Scientist: How does a small helical binder grip a surface made mostly of loops, where exposed proline and leucine sit among charged side chains and bare backbone groups? That is the problem at this site on an archaeal nucleotidyltransferase domain protein.

The target sequence is: MALKNFGLNDNDLETIIAILRKYPQIEQALIFGSRAKGNFKPGSDVDIVIKGNVEDIITDISFSLNEDSLLPYKFDVLDYSSISNENLIEHINRVGIVFYERKGDNQ

The starting minibinder, 80 residues long, is: QRPKKLPPGATEEEKEEYYTYYNIDKIKKRLKKNKNITYEQVLRLYNYYKKLYKEMKNPEVRKEILEFIEILEKKLKELQ

The predicted pose of the binder on its target:
Amino acid sequence: MALKNFGLNDNDLETIIAILRKYPQIEQALIFGSRAKGNFKPGSDVDIVIKGNVEDIITDISFSLNEDSLLPYKFDVLDYSSISNENLIEHINRVGIVFYERKGDNQ
Amino acid sequence: QRPKKLPPGATEEEKEEYYTYYNIDKIKKRLKKNKNITYEQVLRLYNYYKKLYKEMKNPEVRKEILEFIEILEKKLKELQ
Repeated sequence: MALKNFGLNDNDLETIIAILRKYPQIEQALIFGSRAKGNFKPGSDVDIVIKGNVEDIITDISFSLNEDSLLPYKFDVLDYSSISNENLIEHINRVGIVFYERKGDNQ
Repeated sequence: QRPKKLPPGATEEEKEEYYTYYNIDKIKKRLKKNKNITYEQVLRLYNYYKKLYKEMKNPEVRKEILEFIEILEKKLKELQ
């Protein structure tokens, strides 16, 4: 049972993490939305929220995932600190699942 | 015909159909321009689109997926 892969293909989560690891400003990344709740389809969006000092690079992160990769998904990439929608913040806090956390170069 | 824009209030099914076209176009472009693509990367794509084809209901989108599966099969043969 691969519940922690959020319905992504084998190795796709590892590929996402490898991309995110290139940005040392990222402290954590969480999946939210349908893939976190378990009501996704193979072609569903991948909803990601980034915690860290990422305001100036969130567009670069989104480009790396959406345009500069072979990943077959549309990514919706948000900067947690920039979210003003209270309902979205509550959703993320309730169902968001940490899938990447920066622990230094040893990982 | 593929949709040109995602309509407001699109269902999850409509989003999946729209983004399938978007993602196929993206990957076709990357496959043509990036000569460092590996067999394993293409095999993962092939497996993903086989799964997507199995669950996709819209016949126009199914046809697009099937055509792309054929492209991926050809690429796998080139990379062996």

Colleague: It needs to cover the nonpolar parts while giving buried polar groups a partner. Every structure here, and every verdict on whether binding rises, falls or holds, is computed rather than measured.

Scientist: The starting design is the current lead. Its E12, in helix 1, only grazes target S44. Can E12→M be regarded as beneficial?

Colleague: No, it is predicted to be highly detrimental, and the mutant has no reliable docked position. The replacement removes a charge, but so faint a contact doesn't explain the loss.

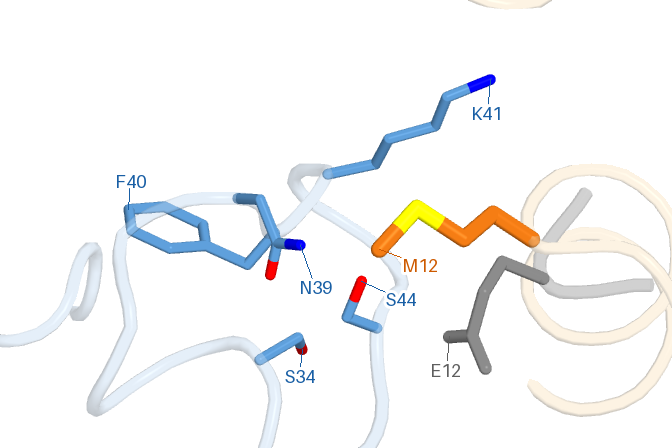
Binder E12→M near target K41 and S44, with the old side chain gray, the new one orange and target residues blue. In every panel, a dashed line is a polar contact in that particular model; the text follows the consensus of the predictions, so the two can differ.

Scientist: Binder I27, in helix 1, rests against target P72. Binder Y48, in helix 2, touches target N9, P42, P72 and Y73 and hydrogen-bonds to the P42 backbone. Does I27→F/Y48→T bind more tightly than the current lead?

Colleague: No, predicted binding is far weaker, with no trustworthy pose. Threonine probably can't span what the ring covers, and phenylalanine may crowd position 27, but this pair can't separate the two.

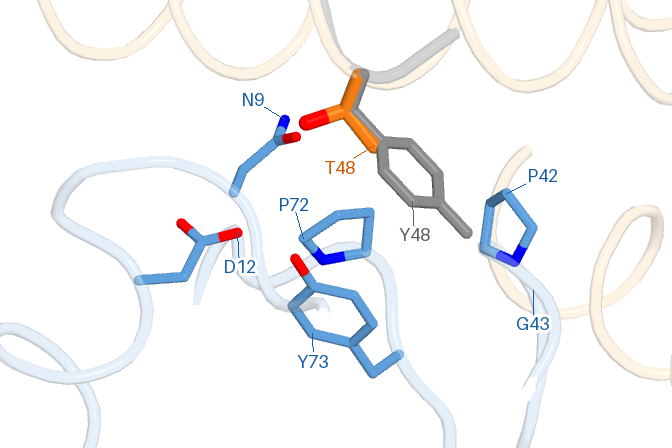
Binder Y48→T, overlaid on the earlier pose, with target N9, P42, P72 and Y73.

Scientist: Is Y48→F alone, removing just the hydroxyl from that well-connected ring, an upgrade or a downgrade?

Colleague: A predicted upgrade, and it becomes the current lead. The hydrogen bond goes, yet the ring still meets target N9, P42, P72 and Y73. That suggests the ring matters more than the hydroxyl, though the contacts don't explain the gain itself.

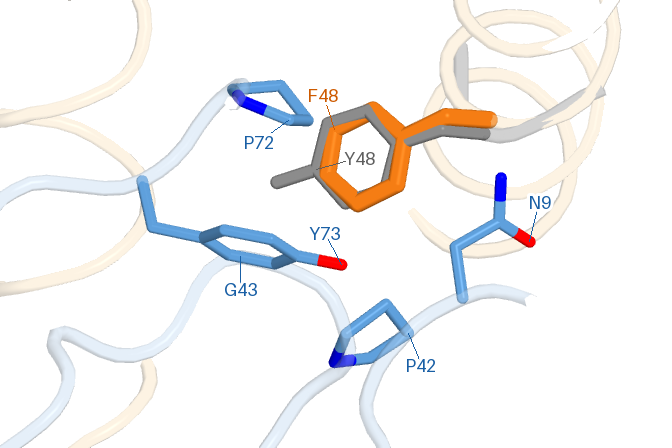
Binder Y48→F among target N9, P42, P72 and Y73.

Scientist: Binder I27 and F48 both touch target P72. Quick sanity check on I27→V/F48→Y: gain, loss, or wash?

Colleague: A large predicted loss. Binder V27 leaves target P72 and only brushes L70, while Y48 regains its bond to the P42 backbone but loses its packing with N9 and P42. Valine may be too short, but the mutant also undoes the previous gain, so it can't take all the blame.

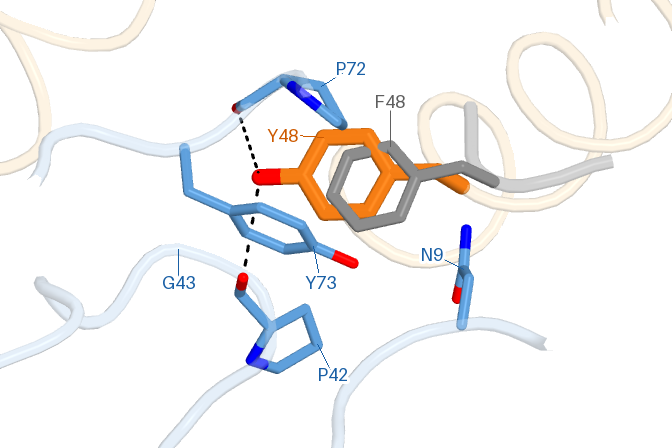
Binder F48→Y with target N9, P42, P72 and Y73.

Scientist: Binder L45, in helix 2, also lies against target P72. Is L45→Q beneficial for engaging the target?

Colleague: No, it is strongly detrimental in the prediction. Glutamine hydrogen-bonds to the target's L70 backbone but gives up the proline, and binder R44 and F48 lose their contacts with target N9. A polar bond seems poor compensation for nonpolar cover here.

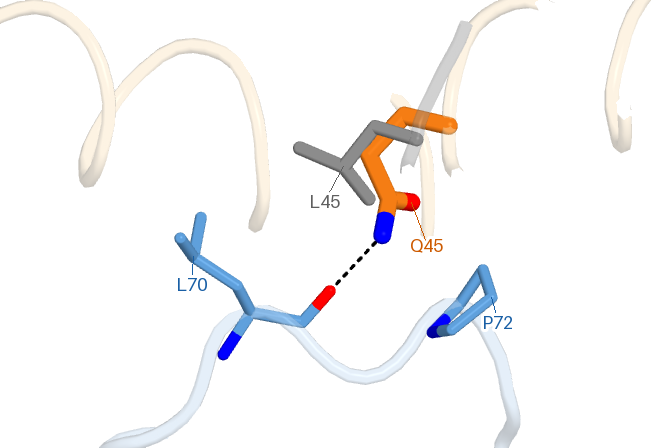
Binder L45→Q beside target L70 and P72.

Scientist: In helix 1, binder R30 forms a salt bridge with target D68, touches L70 and hydrogen-bonds to the E67 backbone. Does R30→K bind more tightly?

Colleague: No, predicted binding is essentially unchanged, so the current lead keeps arginine. Lysine loses the salt bridge but retains the backbone bond and lies along target D68, S69 and L70. Apparently either long, positive side chain serves.

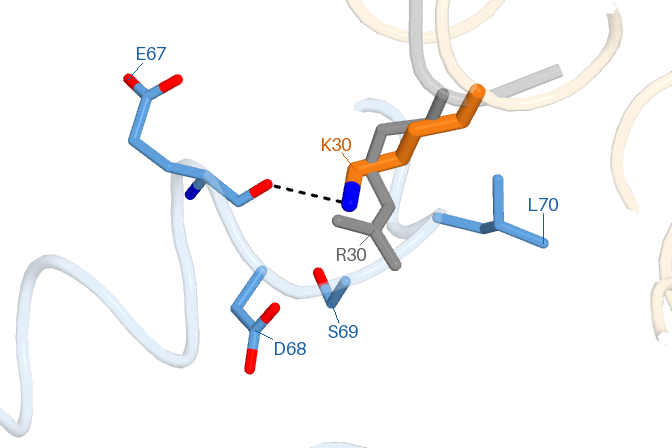
Binder R30→K along target E67, D68, S69 and L70.

Scientist: Take I27→F by itself, where the isoleucine meets target P72. Upgrade or downgrade?

Colleague: A steep predicted downgrade. The ring reaches target L70, L71 and P72, but binder N23 loses its packing with P72 and Y73, and binder K26 its bond to the Y73 backbone. The extra bulk probably displaces its neighbors, so touching more residues needn't mean fitting better.

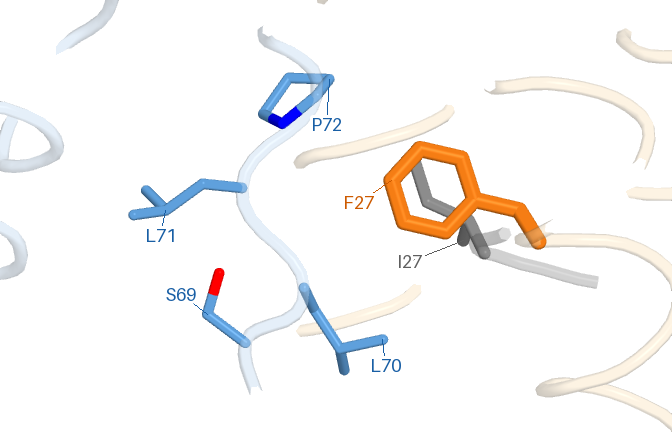
Binder I27→F against target L70, L71 and P72.

Scientist: Binder Y19, in helix 1, leans on target D45 and K74. Is Y19→H a gain, a loss, or a wash?

Colleague: A predicted loss. Histidine hydrogen-bonds to D45 and still touches K74, but binder E12 and K26 lose bonds to target S44 and the Y73 backbone. The smaller ring may support this edge less well.

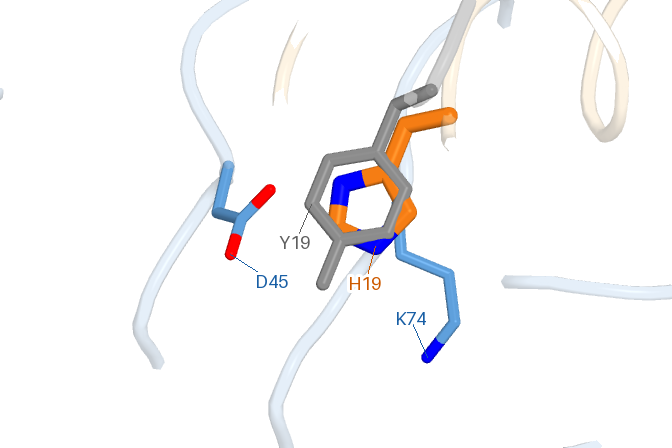
Binder Y19→H with target D45 and K74.

Scientist: Binder F48 sits among target N9, P42, P72 and Y73. Can F48→V be considered beneficial?

Colleague: No, it is predicted to be very detrimental, and no convincing complex emerges. Valine keeps the nonpolar character without the reach. Like the threonine-containing mutant, it suggests this position needs a broad ring to bridge the two target loops.

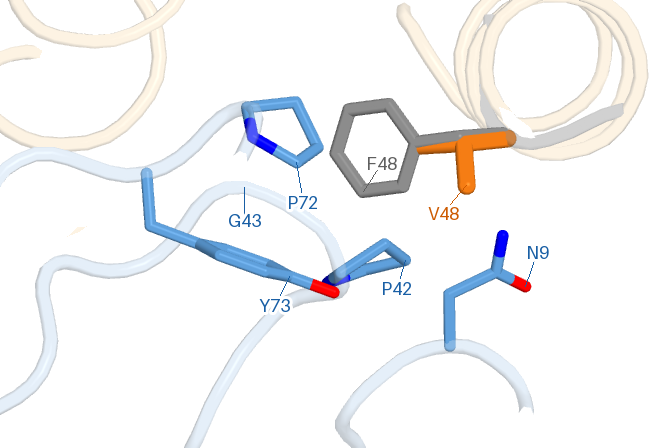
Binder F48→V, overlaid on the earlier pose, among target N9, P42, P72 and Y73.

Scientist: Binder Y22, in helix 1, hydrogen-bonds to target E67 and touches K74. Does Y22→V bind more tightly than the current lead?

Colleague: No, modelled binding is about the same, and the replacement isn't kept. Valine makes no lasting target contact, while other contacts shuffle, including a new salt bridge from binder E16 to target K41. This tyrosine appears dispensable.

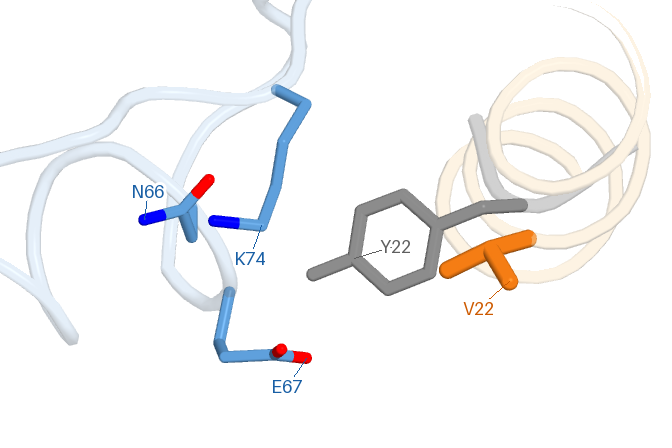
Binder Y22→V near target N66, E67 and K74.

Scientist: In helix 2, binder R44 touches target N11, and its backbone hydrogen-bonds to N9. Is R44→N an upgrade or a downgrade?

Colleague: A predicted upgrade, making this the current lead. Asparagine keeps that backbone bond and adds hydrogen bonds to target D12 and the D10 backbone. Binder K51 also bonds to target N9, although binder E12 and E16 lose some contacts. A short amide seems to match this polar loop better than a long arginine.

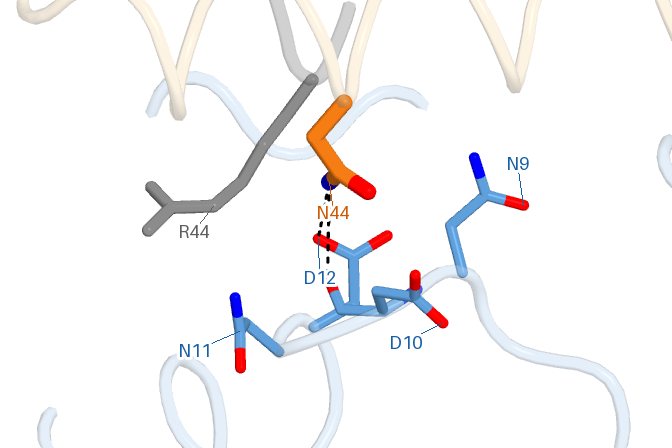
Binder R44→N beside target N9, D10, N11 and D12.

Scientist: Binder Y22 now touches and hydrogen-bonds to target E67, and F48 still meets N9, P42, P72 and Y73. Quick check on Y22→K/F48→Y: gain, loss, or wash?

Colleague: A predicted gain, and both replacements enter the current lead. Binder K22 forms a salt bridge with target E67. Binder Y48 bonds to the P42 backbone while covering P42, P72 and Y73, and binder E55 gains a bond to the target's G43 backbone. Charge pairing is a plausible reason, especially as phenylalanine was favored earlier, but neither replacement is isolated in this background.

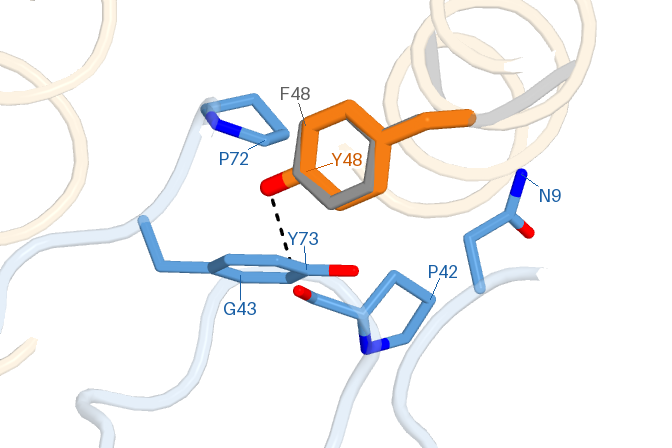
Binder F48→Y, from the Y22→K/F48→Y mutant, with target P42, G43, P72 and Y73.

Scientist: Binder L52, a turn further along helix 2, rests on target P42. Is L52→N beneficial?

Colleague: No, the predicted harm is large. Asparagine hardly reaches P42, and binder Y48 loses both its packing and its hydrogen bond there. Leucine probably covers the proline and helps hold that loop against the tyrosine.

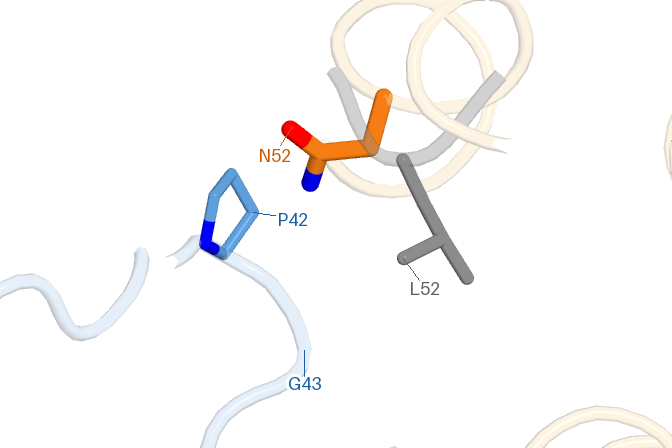
Binder L52→N near target P42 and G43.

Scientist: Binder E40, in helix 2, hydrogen-bonds to target N11. Does E40→K tighten binding?

Colleague: No, predicted binding hardly moves, and glutamate stays. Lysine only skims N11. Since both losing the bond and reversing the charge are tolerated, this contact looks peripheral.

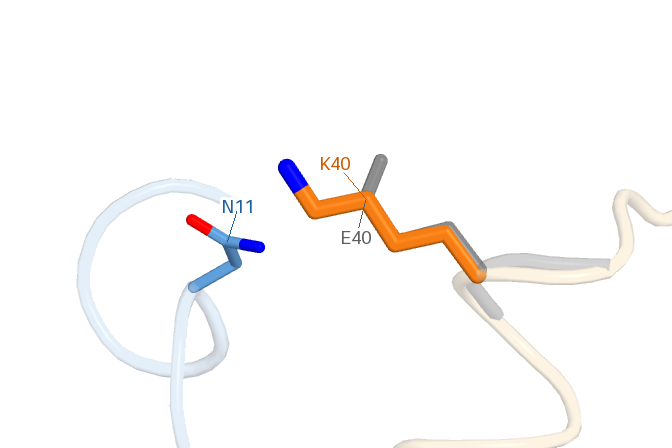
Binder E40→K next to target N11.

Scientist: Binder Y19 touches target K74, while binder K26, also in helix 1, lies against E67 and hydrogen-bonds to the backbone of N66, S69 and L71. Is Y19→F/K26→L an upgrade or a downgrade?

Colleague: A severe predicted downgrade, with no dependable binding arrangement. Leucine cannot donate hydrogen bonds to those carbonyls, which makes it the likelier cause, but the lost tyrosine hydroxyl could contribute.

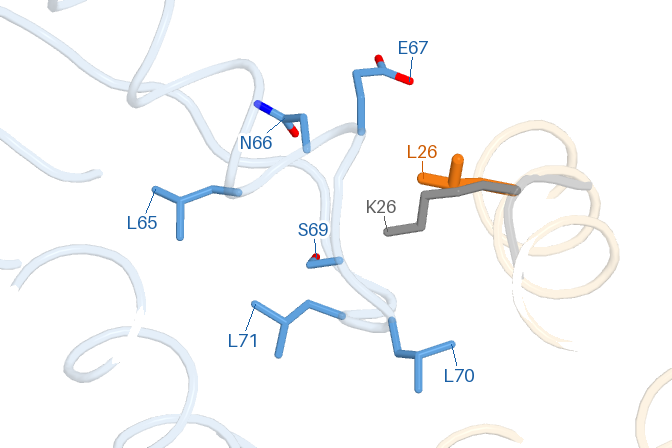
Binder K26→L, overlaid on the earlier pose, with target N66, E67, S69 and L71.

Scientist: With binder K26 bonded to that backbone and L52 against target P42, is K26→Q/L52→A a gain, a loss, or a wash?

Colleague: A large predicted loss, again without a credible pose. Glutamine can donate hydrogen bonds but lacks lysine's charge, and alanine probably leaves the proline uncovered. Either or both could be responsible.

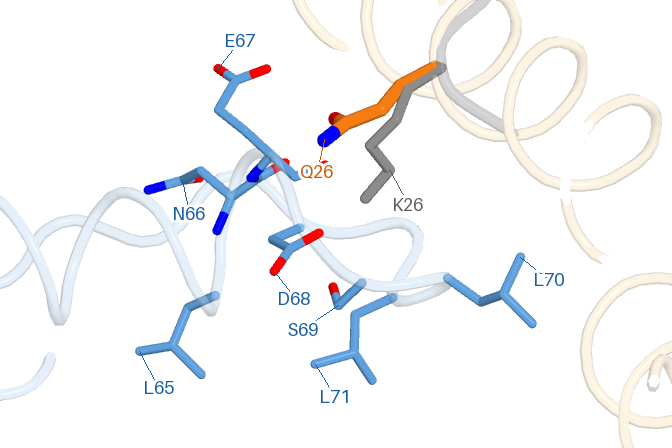
Binder K26→Q, overlaid on the earlier pose, with target N66, E67, S69 and L71.

Scientist: Which design comes out best overall?

Colleague: The one carrying Y22→K/R44→N relative to the start, with position 48 back at tyrosine. Its predicted binding is far better than the starting design's, and its interface is modelled with confidence.

Its sequence is: QRPKKLPPGATEEEKEEYYTYKNIDKIKKRLKKNKNITYEQVLNLYNYYKKLYKEMKNPEVRKEILEFIEILEKKLKELQ

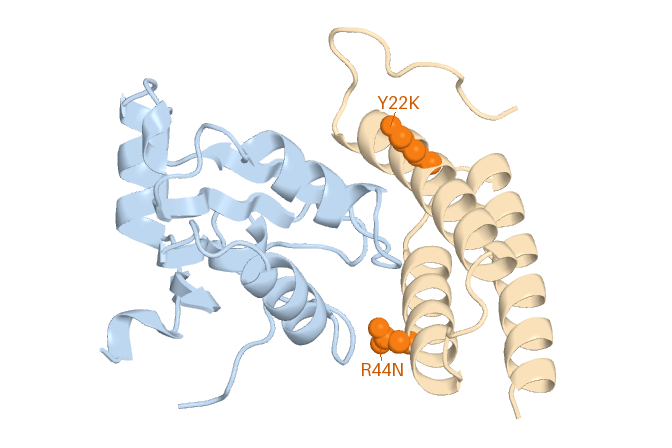
The final complex, with the target pale blue, the binder pale orange and the changed side chains, K22 and N44, as orange spheres.

Scientist: So what does this target want from a binder?

Colleague: The predictions favor well-fitted nonpolar cover over target P42, L70 and P72. That means binder I27, L45 and L52, plus an aromatic ring at 48, whose hydroxyl may matter differently according to its surroundings.

Around that core, they favor asparagine at binder 44 for the target's N9 to D12 stretch, and tyrosine over histidine at 19. Lysine at 26 appears to anchor the backbone of target N66, S69 and L71, though it is only ever replaced alongside another residue. Lysine at 22 complements target E67, position 30 accepts arginine or lysine, and 40 takes either charge.

They disfavor extra bulk at binder 27, a small side chain at 48, polar amides at 45 or 52 and, for reasons the contacts leave unclear, methionine at 12. A new hydrogen bond is not expected to repay lost cover on the target's prolines.